Side-chain choices in a minibinder against 3-oxo-tetronate kinase

A tryptophan on a helix, its broad ring lying near a beta strand, is the most distinctive residue of this site on 3-oxo-tetronate kinase from Enterobacteriaceae. The binder is a 72-residue miniprotein. All structures and binding effects here are computed rather than measured, and may be mistaken.

Target sequence: MISPALPVNGRTVYQGYLFVGEQLLNESGMRHHPVTPMEDAHLGRLIERQGRGKAALIAWPIVARGPEAVAAALAAVNDPAVRYVVLDALSEQDLLTQGVALREMKLVSGGSGLARDWAQRHGARGESAQAGMPLAGPAVVLSGSCSVMTNSQVAAYRQQAPARAVDLSACFTDLESYVRTLTDWVDAQRDAPLAPMIYATTEPQTLQRIQAQYGDKASSERVEQLFAALAAALKAKGFTRFIVAGGETSSIVAQTLEVEAFHIGPTISPGVPWVRDTRQPLSLALKSGNFGDIQFFARAQQEFRHD

Starting binder: DDDNFIPFVAFLRNEPPTSFPIWPGIEIEIKGDKDILEDALAMLRLQAQLNGKTVEVLEFDEEKGTLKVVVR

This is the structural model for those sequences.
């Protein structure tokens, strides 16, 4: 099953075609993409090129009739050559409808919108909801995003929790020593009512000076190295909850912590659930830059207390 | 990339919903029979393509029922 729509972010599927806003995917700048050029936006044709079988479509008029209509249409697919089913979705309600209808499928592919709606329908009830609930234990907030929303979230959180800005000069002088300094500072705050935050926010003039001295790329890479090393050191000290802001920061933290799969937990904000590593005692809230409300960092902790 | 949402493949039976976040550089390991693994790989490649990424297969062992991939 294939449902890549994320209507909150302007990604919709109609008649098996993927749209970005009002444009087909292959007309939105992907046509001549240097790595993955896109000449087609029809999901059924695309999956047929990738796999071994035919694709069928559950078109929006069926999805709009509700989960029973979708389930009946799925059962009516009896061609043994069909291995993939593409589902239309134009709204969040369509994703919820799909989530109900797909609960018995072995393999489903979709975006965070589909995953969120499944957690509301399937994970929020009984034993499945518990698998993704955040663990008890020490927490940390790591913010590497420069987005407007994340800057607002950092500013609000600094007023109610321990917070320390990244010092890029220290990162370049002796990264290992600086990691130990920050690790010790965070660990000293492990029992704080709200988790200590390390954030990469720099005033424009200071940032320009640092970028002139070290280079834009080198500065970003050093900050990512810092967050990776800090996450690893805190995990080794028994930290179990990592609240991470920024897509690139989330990626390097998850890689360094060796996370391969998550159980999906309760939703903190639209598109951002708590997740729990399937193999390790790690819970993560991985926020992209413009997601969440201003109180996101505090709400992620206060609304999901384990005990 | 303004869209930090990472496409995933979820396993939905009578078990907790499981997500495989498709971040560049993360190794993903999927267990299953051959037919499941072939369909999962096709779906991962499509999801990667829709987001301007590619999939590198590190291991596909039908006898162990293991698929290991990384998104680039």

At the start, the binder's first strand pairs with target Val108 and Gly110, near that tryptophan, Trp118. Its second strand pairs with target Phe262, and its helix lies against target Tyr84. Every substitution is in the binder, and each variant is compared with the working design, the best so far.

Where does a variant with isoleucine in place of Phe11, valine in place of Ser19 and histidine in place of Met43 land relative to the starting design?

Prediction: Far above it, and it becomes the working design. Val19 keeps the backbone pairing and adds nonpolar contact with target Trp118 and Phe262. On the helix, His43 retains methionine's contacts, reaches target Ile2 and hydrogen-bonds to target Ser109. Ile11, like the phenylalanine, only grazes the target. The added packing and hydrogen bond plausibly help, though their shares cannot be separated.

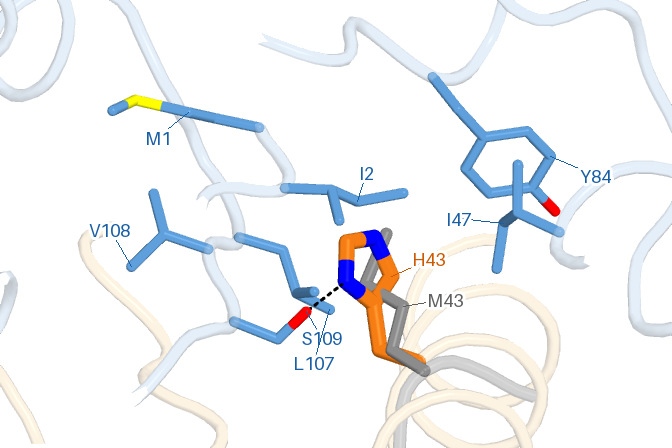
Histidine (orange) in place of Met43 (gray), with target residues including Ile2, Tyr84 and Ser109 in blue. These views use one predicted model apiece and draw its polar contacts as dashes; the text follows the consensus of the predictions, so the two can differ.

Does leucine in place of Ile11, with glycine in place of Pro17 and glutamate in place of Pro21, represent an improvement in binding?

Prediction: No, a regression. Leu11 gains a backbone bond to target Val108 and touches target Trp118, but Gly17 gives up the loop's contact with that ring. Glu21 still meets target Phe262. A looser loop and a charge beside an aromatic surface may outweigh the gains.

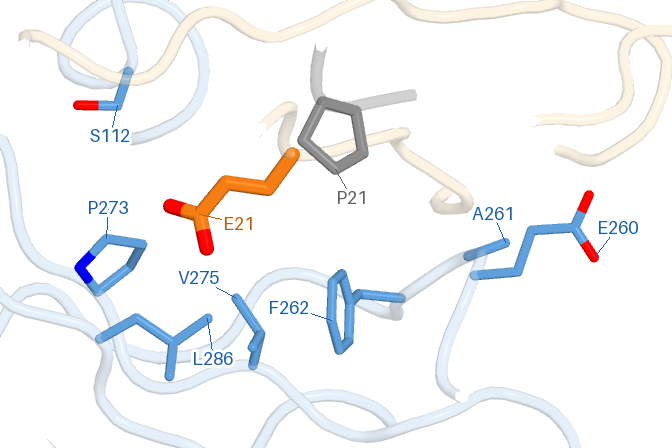
Glutamate in place of Pro21, near target Phe262, Pro273 and Val275.

In short, what is the expected effect of asparagine in place of Asp2, leucine in place of Ala10, tyrosine in place of Pro21 and valine in place of Ala42?

Prediction: Binding is expected to improve, and all four join the working design. On the second strand, Tyr21 extends beyond target Phe262 to Ile264, Pro273 and Val275, a nonpolar patch suited to a ring. Val42 adds target Ile47 and Gly51. Leu10 now rests on target Leu107 and Asn2 on target Gly247 and Glu248, each losing a backbone bond. The whole binder also shifts, so no single substitution can take the credit.

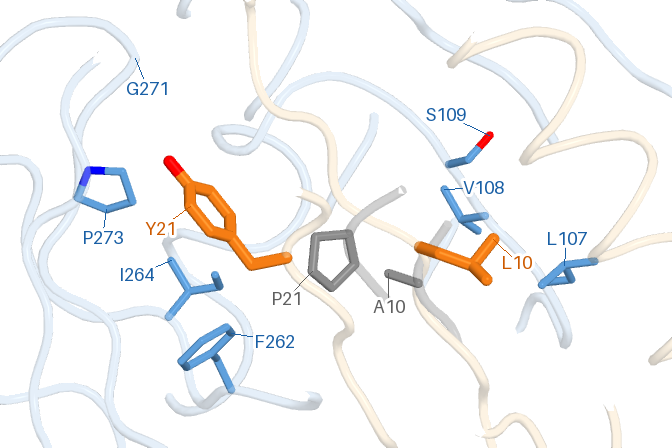
Tyrosine in place of Pro21 and leucine in place of Ala10, with target Leu107, Phe262, Ile264 and Pro273.

Is it true that a variant with tyrosine in place of Asn2, asparagine in place of Asp3, glutamine in place of His43 and threonine in place of Gln49 binds more poorly?

Prediction: Yes, modelled binding is weaker. Binder positions 2 and 3 lose all steady contact, including hydrogen bonds to target Ser145, Gly289 and Asn290. Gln43 still bonds to target Ser109 but leaves Met1 and Val108, while Thr49 trades a bond to target Gln50 for one to Thr36. Release of the N-terminal loop is a likely cost.

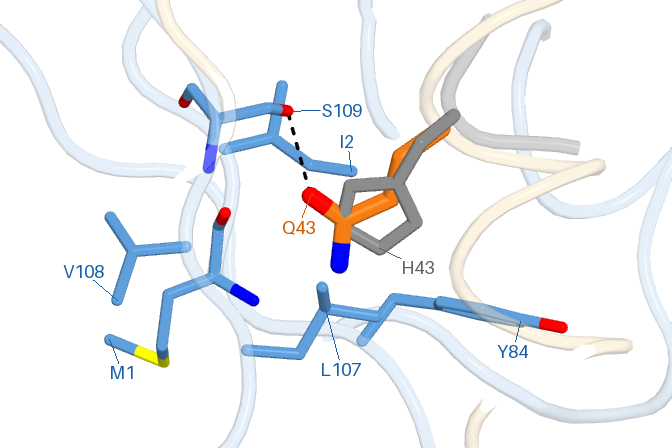
Glutamine in place of His43, near target Ile2, Leu107 and Ser109.

Do valine in place of Ile6, serine in place of Val9 and asparagine in place of Arg13 reduce the binder's hold?

Prediction: Yes, the computed hold is greatly reduced. In the loop after the first strand, Asn13 bonds to the target backbone but cannot replace arginine's salt bridge with target Glu104. Ser9 stays paired yet loses contact with target Ser112, and Val6 keeps isoleucine's partners. Lost charge pairing and a poorer strand-forming residue may both matter.

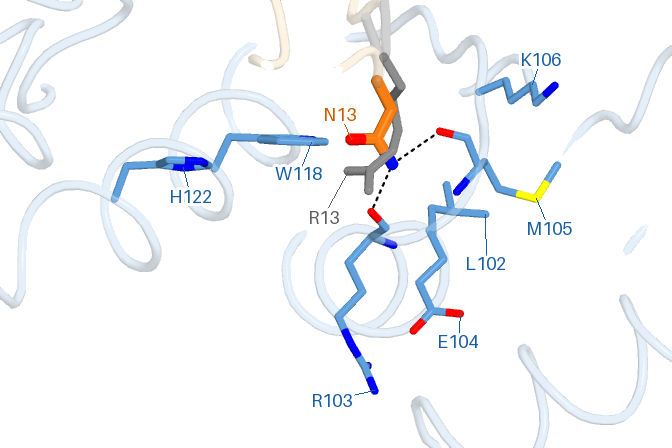
Asparagine in place of Arg13, near target Arg103, Glu104 and Lys106.

Is a variant with valine in place of Leu10, leucine in place of Arg13 and tyrosine in place of Leu46 an improvement?

Prediction: No, a step backward. The shorter Val10 scarcely reaches target Leu107, and Leu13 preserves arginine's packing without its salt bridge. Tyr46 adds contact with target Leu43 and Gln50, apparently too little to compensate.

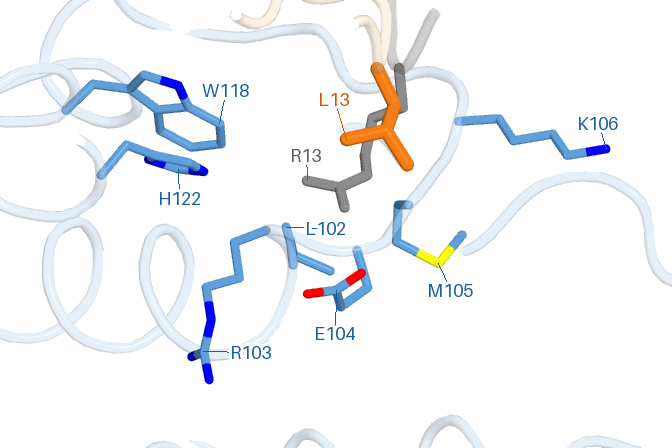
Leucine in place of Arg13, beside target Glu104, Met105 and Lys106.

Where does lysine in place of Arg13, with leucine in place of Arg45 and glutamate in place of Leu50, land relative to the working design?

Prediction: Far below it. Lys13 preserves arginine's contacts, salt bridge included, and position 45 hardly meets the target either way. Glu50 loses target Leu43 and sets a charge against nonpolar target Pro4 and Leu18. Taking a carboxylate out of water is costly, making this the likeliest cause, though it is not isolated.

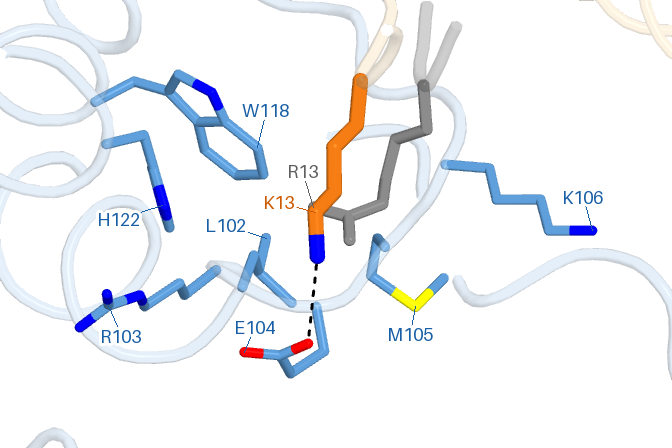
Lysine in place of Arg13, beside target Glu104, Met105 and Lys106.

Do aspartate in place of Asn2, asparagine in place of Arg13 and leucine in place of His43 improve binding?

Prediction: No, a regression. Asp2 slips away from target Gly247 and Glu248, perhaps through charge repulsion. Asn13 gains a hydrogen bond to target His122 but forfeits the salt bridge. Leu43 still lies against target Ser109, with no polar group to bond to it.

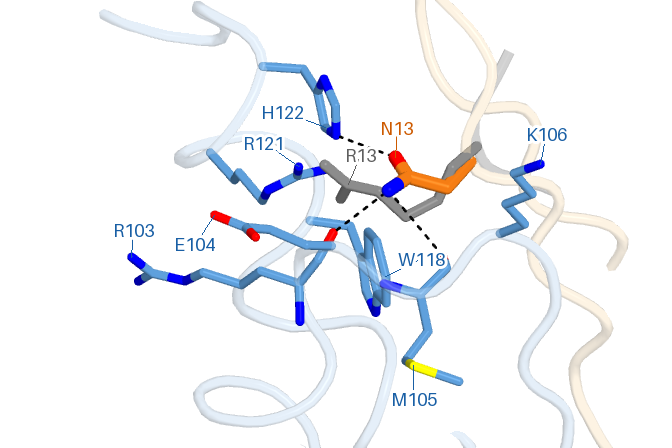
Asparagine in place of Arg13, with target Arg103, Glu104 and His122.

What effect is expected from glutamate in place of Ile11, asparagine in place of Arg13, leucine in place of Trp23 and tyrosine in place of Glu29?

Prediction: Binding is expected to diminish sharply. In the working design, Ile11 now nestles against target Leu114, Ala115 and Trp118. Glu11 keeps only the tryptophan of these, though it forms a salt bridge with target Arg121. Asn13 loses the bridge to target Glu104, and the smaller Leu23 loses target Gly247 and Lys287. Tyr29 removes a like-charge pairing with target Glu260, but the losses seem to dominate.

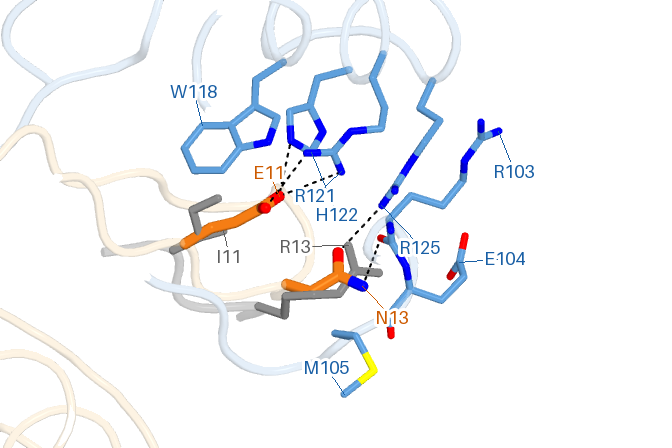
Asparagine in place of Arg13 and glutamate in place of Ile11, with target Glu104, Trp118 and Arg121.

Would a colleague be justified in expecting poorer binding from isoleucine in place of Asp3, tyrosine in place of Val19 and leucine in place of Gly52?

Prediction: Yes, computed binding is poorer. Ile3 loses aspartate's hydrogen bonds to the target loops, and Tyr19 reaches target Trp118 but no longer pairs with target Phe262. These losses probably outweigh Leu52's new contact with target Met30 and His33.

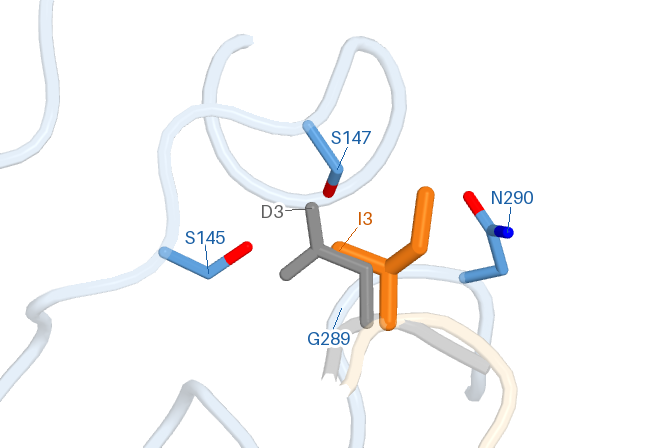
Isoleucine in place of Asp3, near target Ser145, Ser147, Gly289 and Asn290.

Does aspartate in place of Asn4, with leucine in place of Phe5 and glutamate in place of Gln49, loosen the binder's hold?

Prediction: Yes, the modelled hold is much weaker. Positions 4 and 5 lose their hydrogen bonds to target Asn290 and Ser288, and neighbouring binder Asp3 loses its backbone pairing. Glu49 keeps glutamine's partners and adds target Thr36, so the N-terminal loop looks the more probable source.

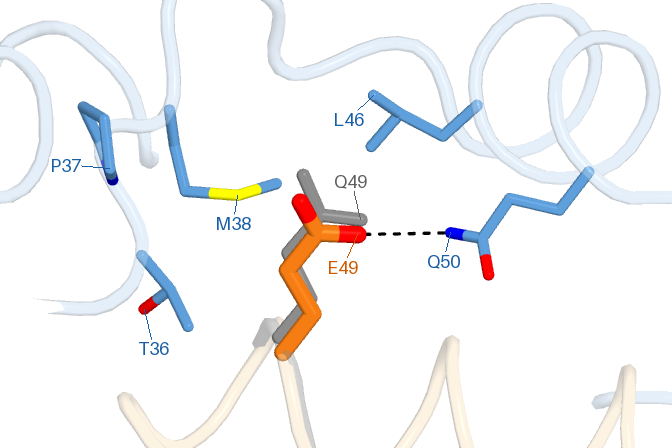
Glutamate in place of Gln49, near target Thr36, Met38 and Gln50.

Is a variant with isoleucine in place of Val9, leucine in place of Ile11, tryptophan in place of Arg13 and serine in place of Glu27 better than the working design?

Prediction: No, a step backward. Ile9 picks up target Leu114 and Ala115 as Leu11 lets them go, and Ser27 remains peripheral. Trp13 loses target Glu104 and Met105, salt bridge included, which may tip the balance.

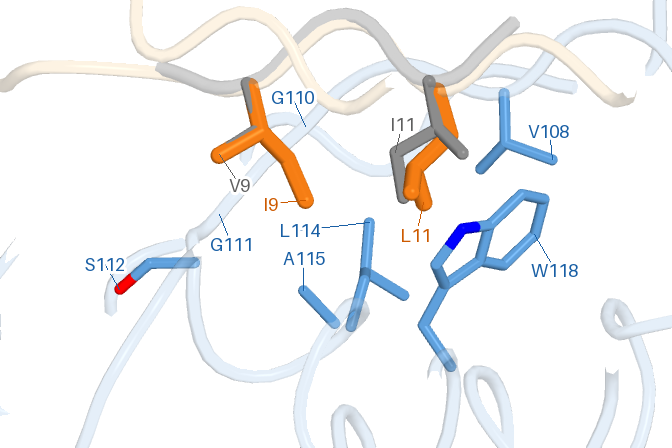
Isoleucine in place of Val9 and leucine in place of Ile11, with target Leu114, Ala115 and Trp118.

Where does a variant with histidine in place of Asp1, threonine in place of Pro24 and histidine in place of Gly52 land?

Prediction: Below the working design. Thr24 adds a hydrogen bond to target Ser251, and His52 meets target Met30 and His33. However, His1 lets go of target Glu248, the N-terminal loop loses bonds to target Asn290, and binder Val19 loses its strand pairing. The gains appear not to cover these scattered losses.

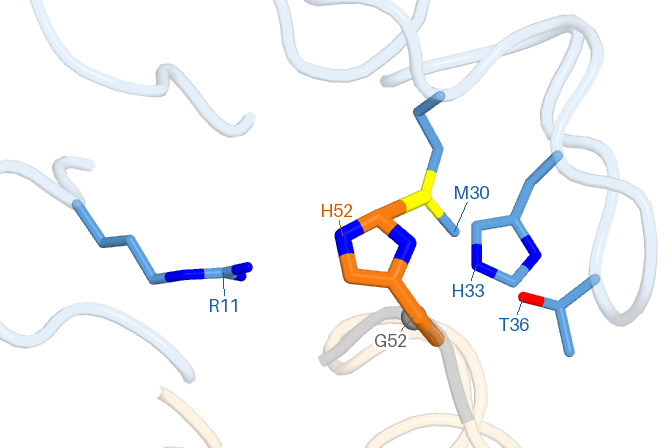
Histidine in place of Gly52, near target Met30 and His33.

Do proline in place of Ile6, phenylalanine in place of Ile11 and proline in place of Trp23 represent an improvement?

Prediction: No, a large regression. Pro6 largely withdraws from target Leu6 and Arg11, and Pro23 abandons the surface around target Ser250 and Leu286. Phe11 retains target Trp118 but loses Leu114 and Ala115. Reduced packing at all three positions is a plausible explanation.

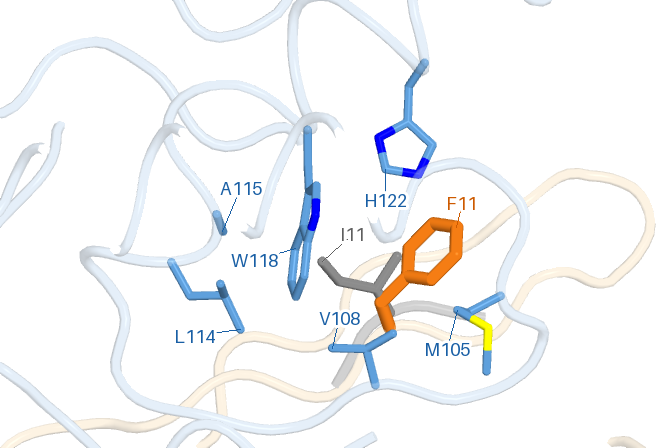
Phenylalanine in place of Ile11, with target Val108, Leu114 and Trp118.

Briefly, how should valine in place of Pro7, histidine in place of Arg13 and tryptophan in place of Tyr21 affect binding?

Prediction: They are expected to diminish it. His13 touches more of the target but lacks the salt bridge, and Val7 makes no lasting contact. Trp21 keeps only target Phe262, suggesting that the larger ring fits this patch less well.

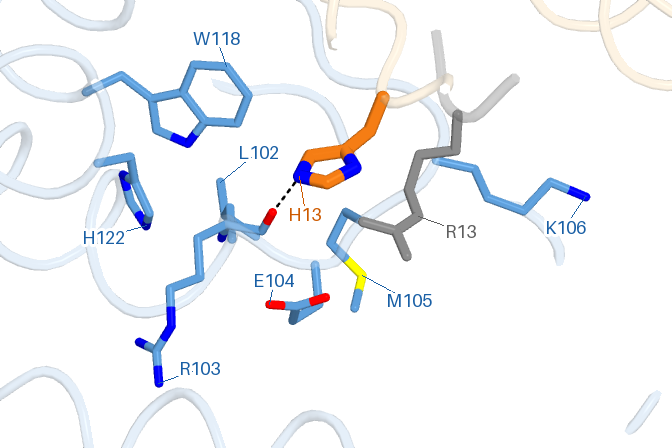
Histidine in place of Arg13, near target Arg103, Glu104 and Trp118.

Is it true that serine in place of Asn2, methionine in place of Tyr21, valine in place of Pro24 and tyrosine in place of Gly25 give poorer binding?

Prediction: Yes, modelled binding falls. Ser2 loses target Glu248, and Met21 covers tyrosine's patch except for target Val275. Val24 keeps its backbone bond to target Ser251, which Tyr25 now touches. These modest changes do not clearly explain the result.

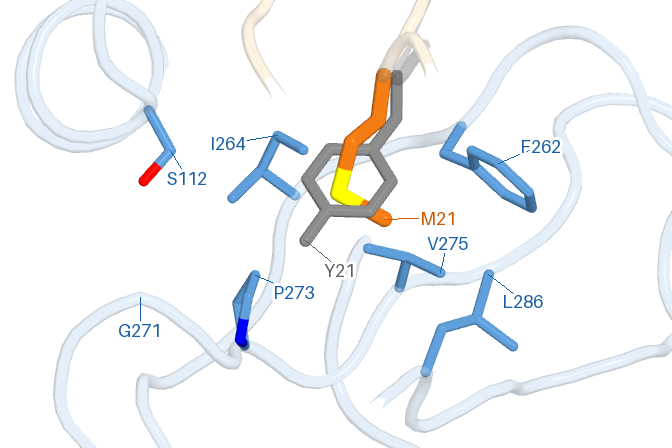
Methionine in place of Tyr21, near target Phe262, Pro273 and Val275.

The best design overall is the third variant, predicted to bind far better than the start. It carries Asn2, Leu10, Ile11, Val19, Tyr21, Val42 and His43.

Final binder: DNDNFIPFVLILRNEPPTVFYIWPGIEIEIKGDKDILEDALVHLRLQAQLNGKTVEVLEFDEEKGTLKVVVR

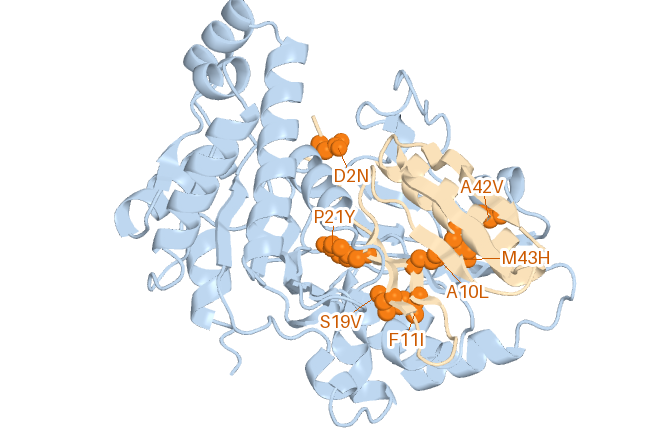
The final complex, with the target pale blue, the binder pale orange and side chains that differ from the start as orange spheres.

Because substitutions always come in groups, the preferences at single positions are inferences. The predictions favor binder strands that pair with the target backbone and carry nonpolar side chains: valine at 9 and 19, leucine at 10, and isoleucine at 11 against target Trp118. They favor tyrosine at 21 across the patch around target Phe262, tryptophan at 23, and a positive charge at 13 facing target Glu104. Along the helix, they favor aliphatic residues at 42, 46 and 50, with histidine at 43 both packing and bonding to target Ser109. The helix's acidic residues at 35, 38 and 39 pair with target arginines but are never varied.

The predictions disfavor glutamate against the nonpolar surfaces at binder positions 11, 21 and 50, an uncharged residue at 13, a smaller one at 23, and changes that release the hydrogen bonds of binder Asp3, Asn4 and Phe5.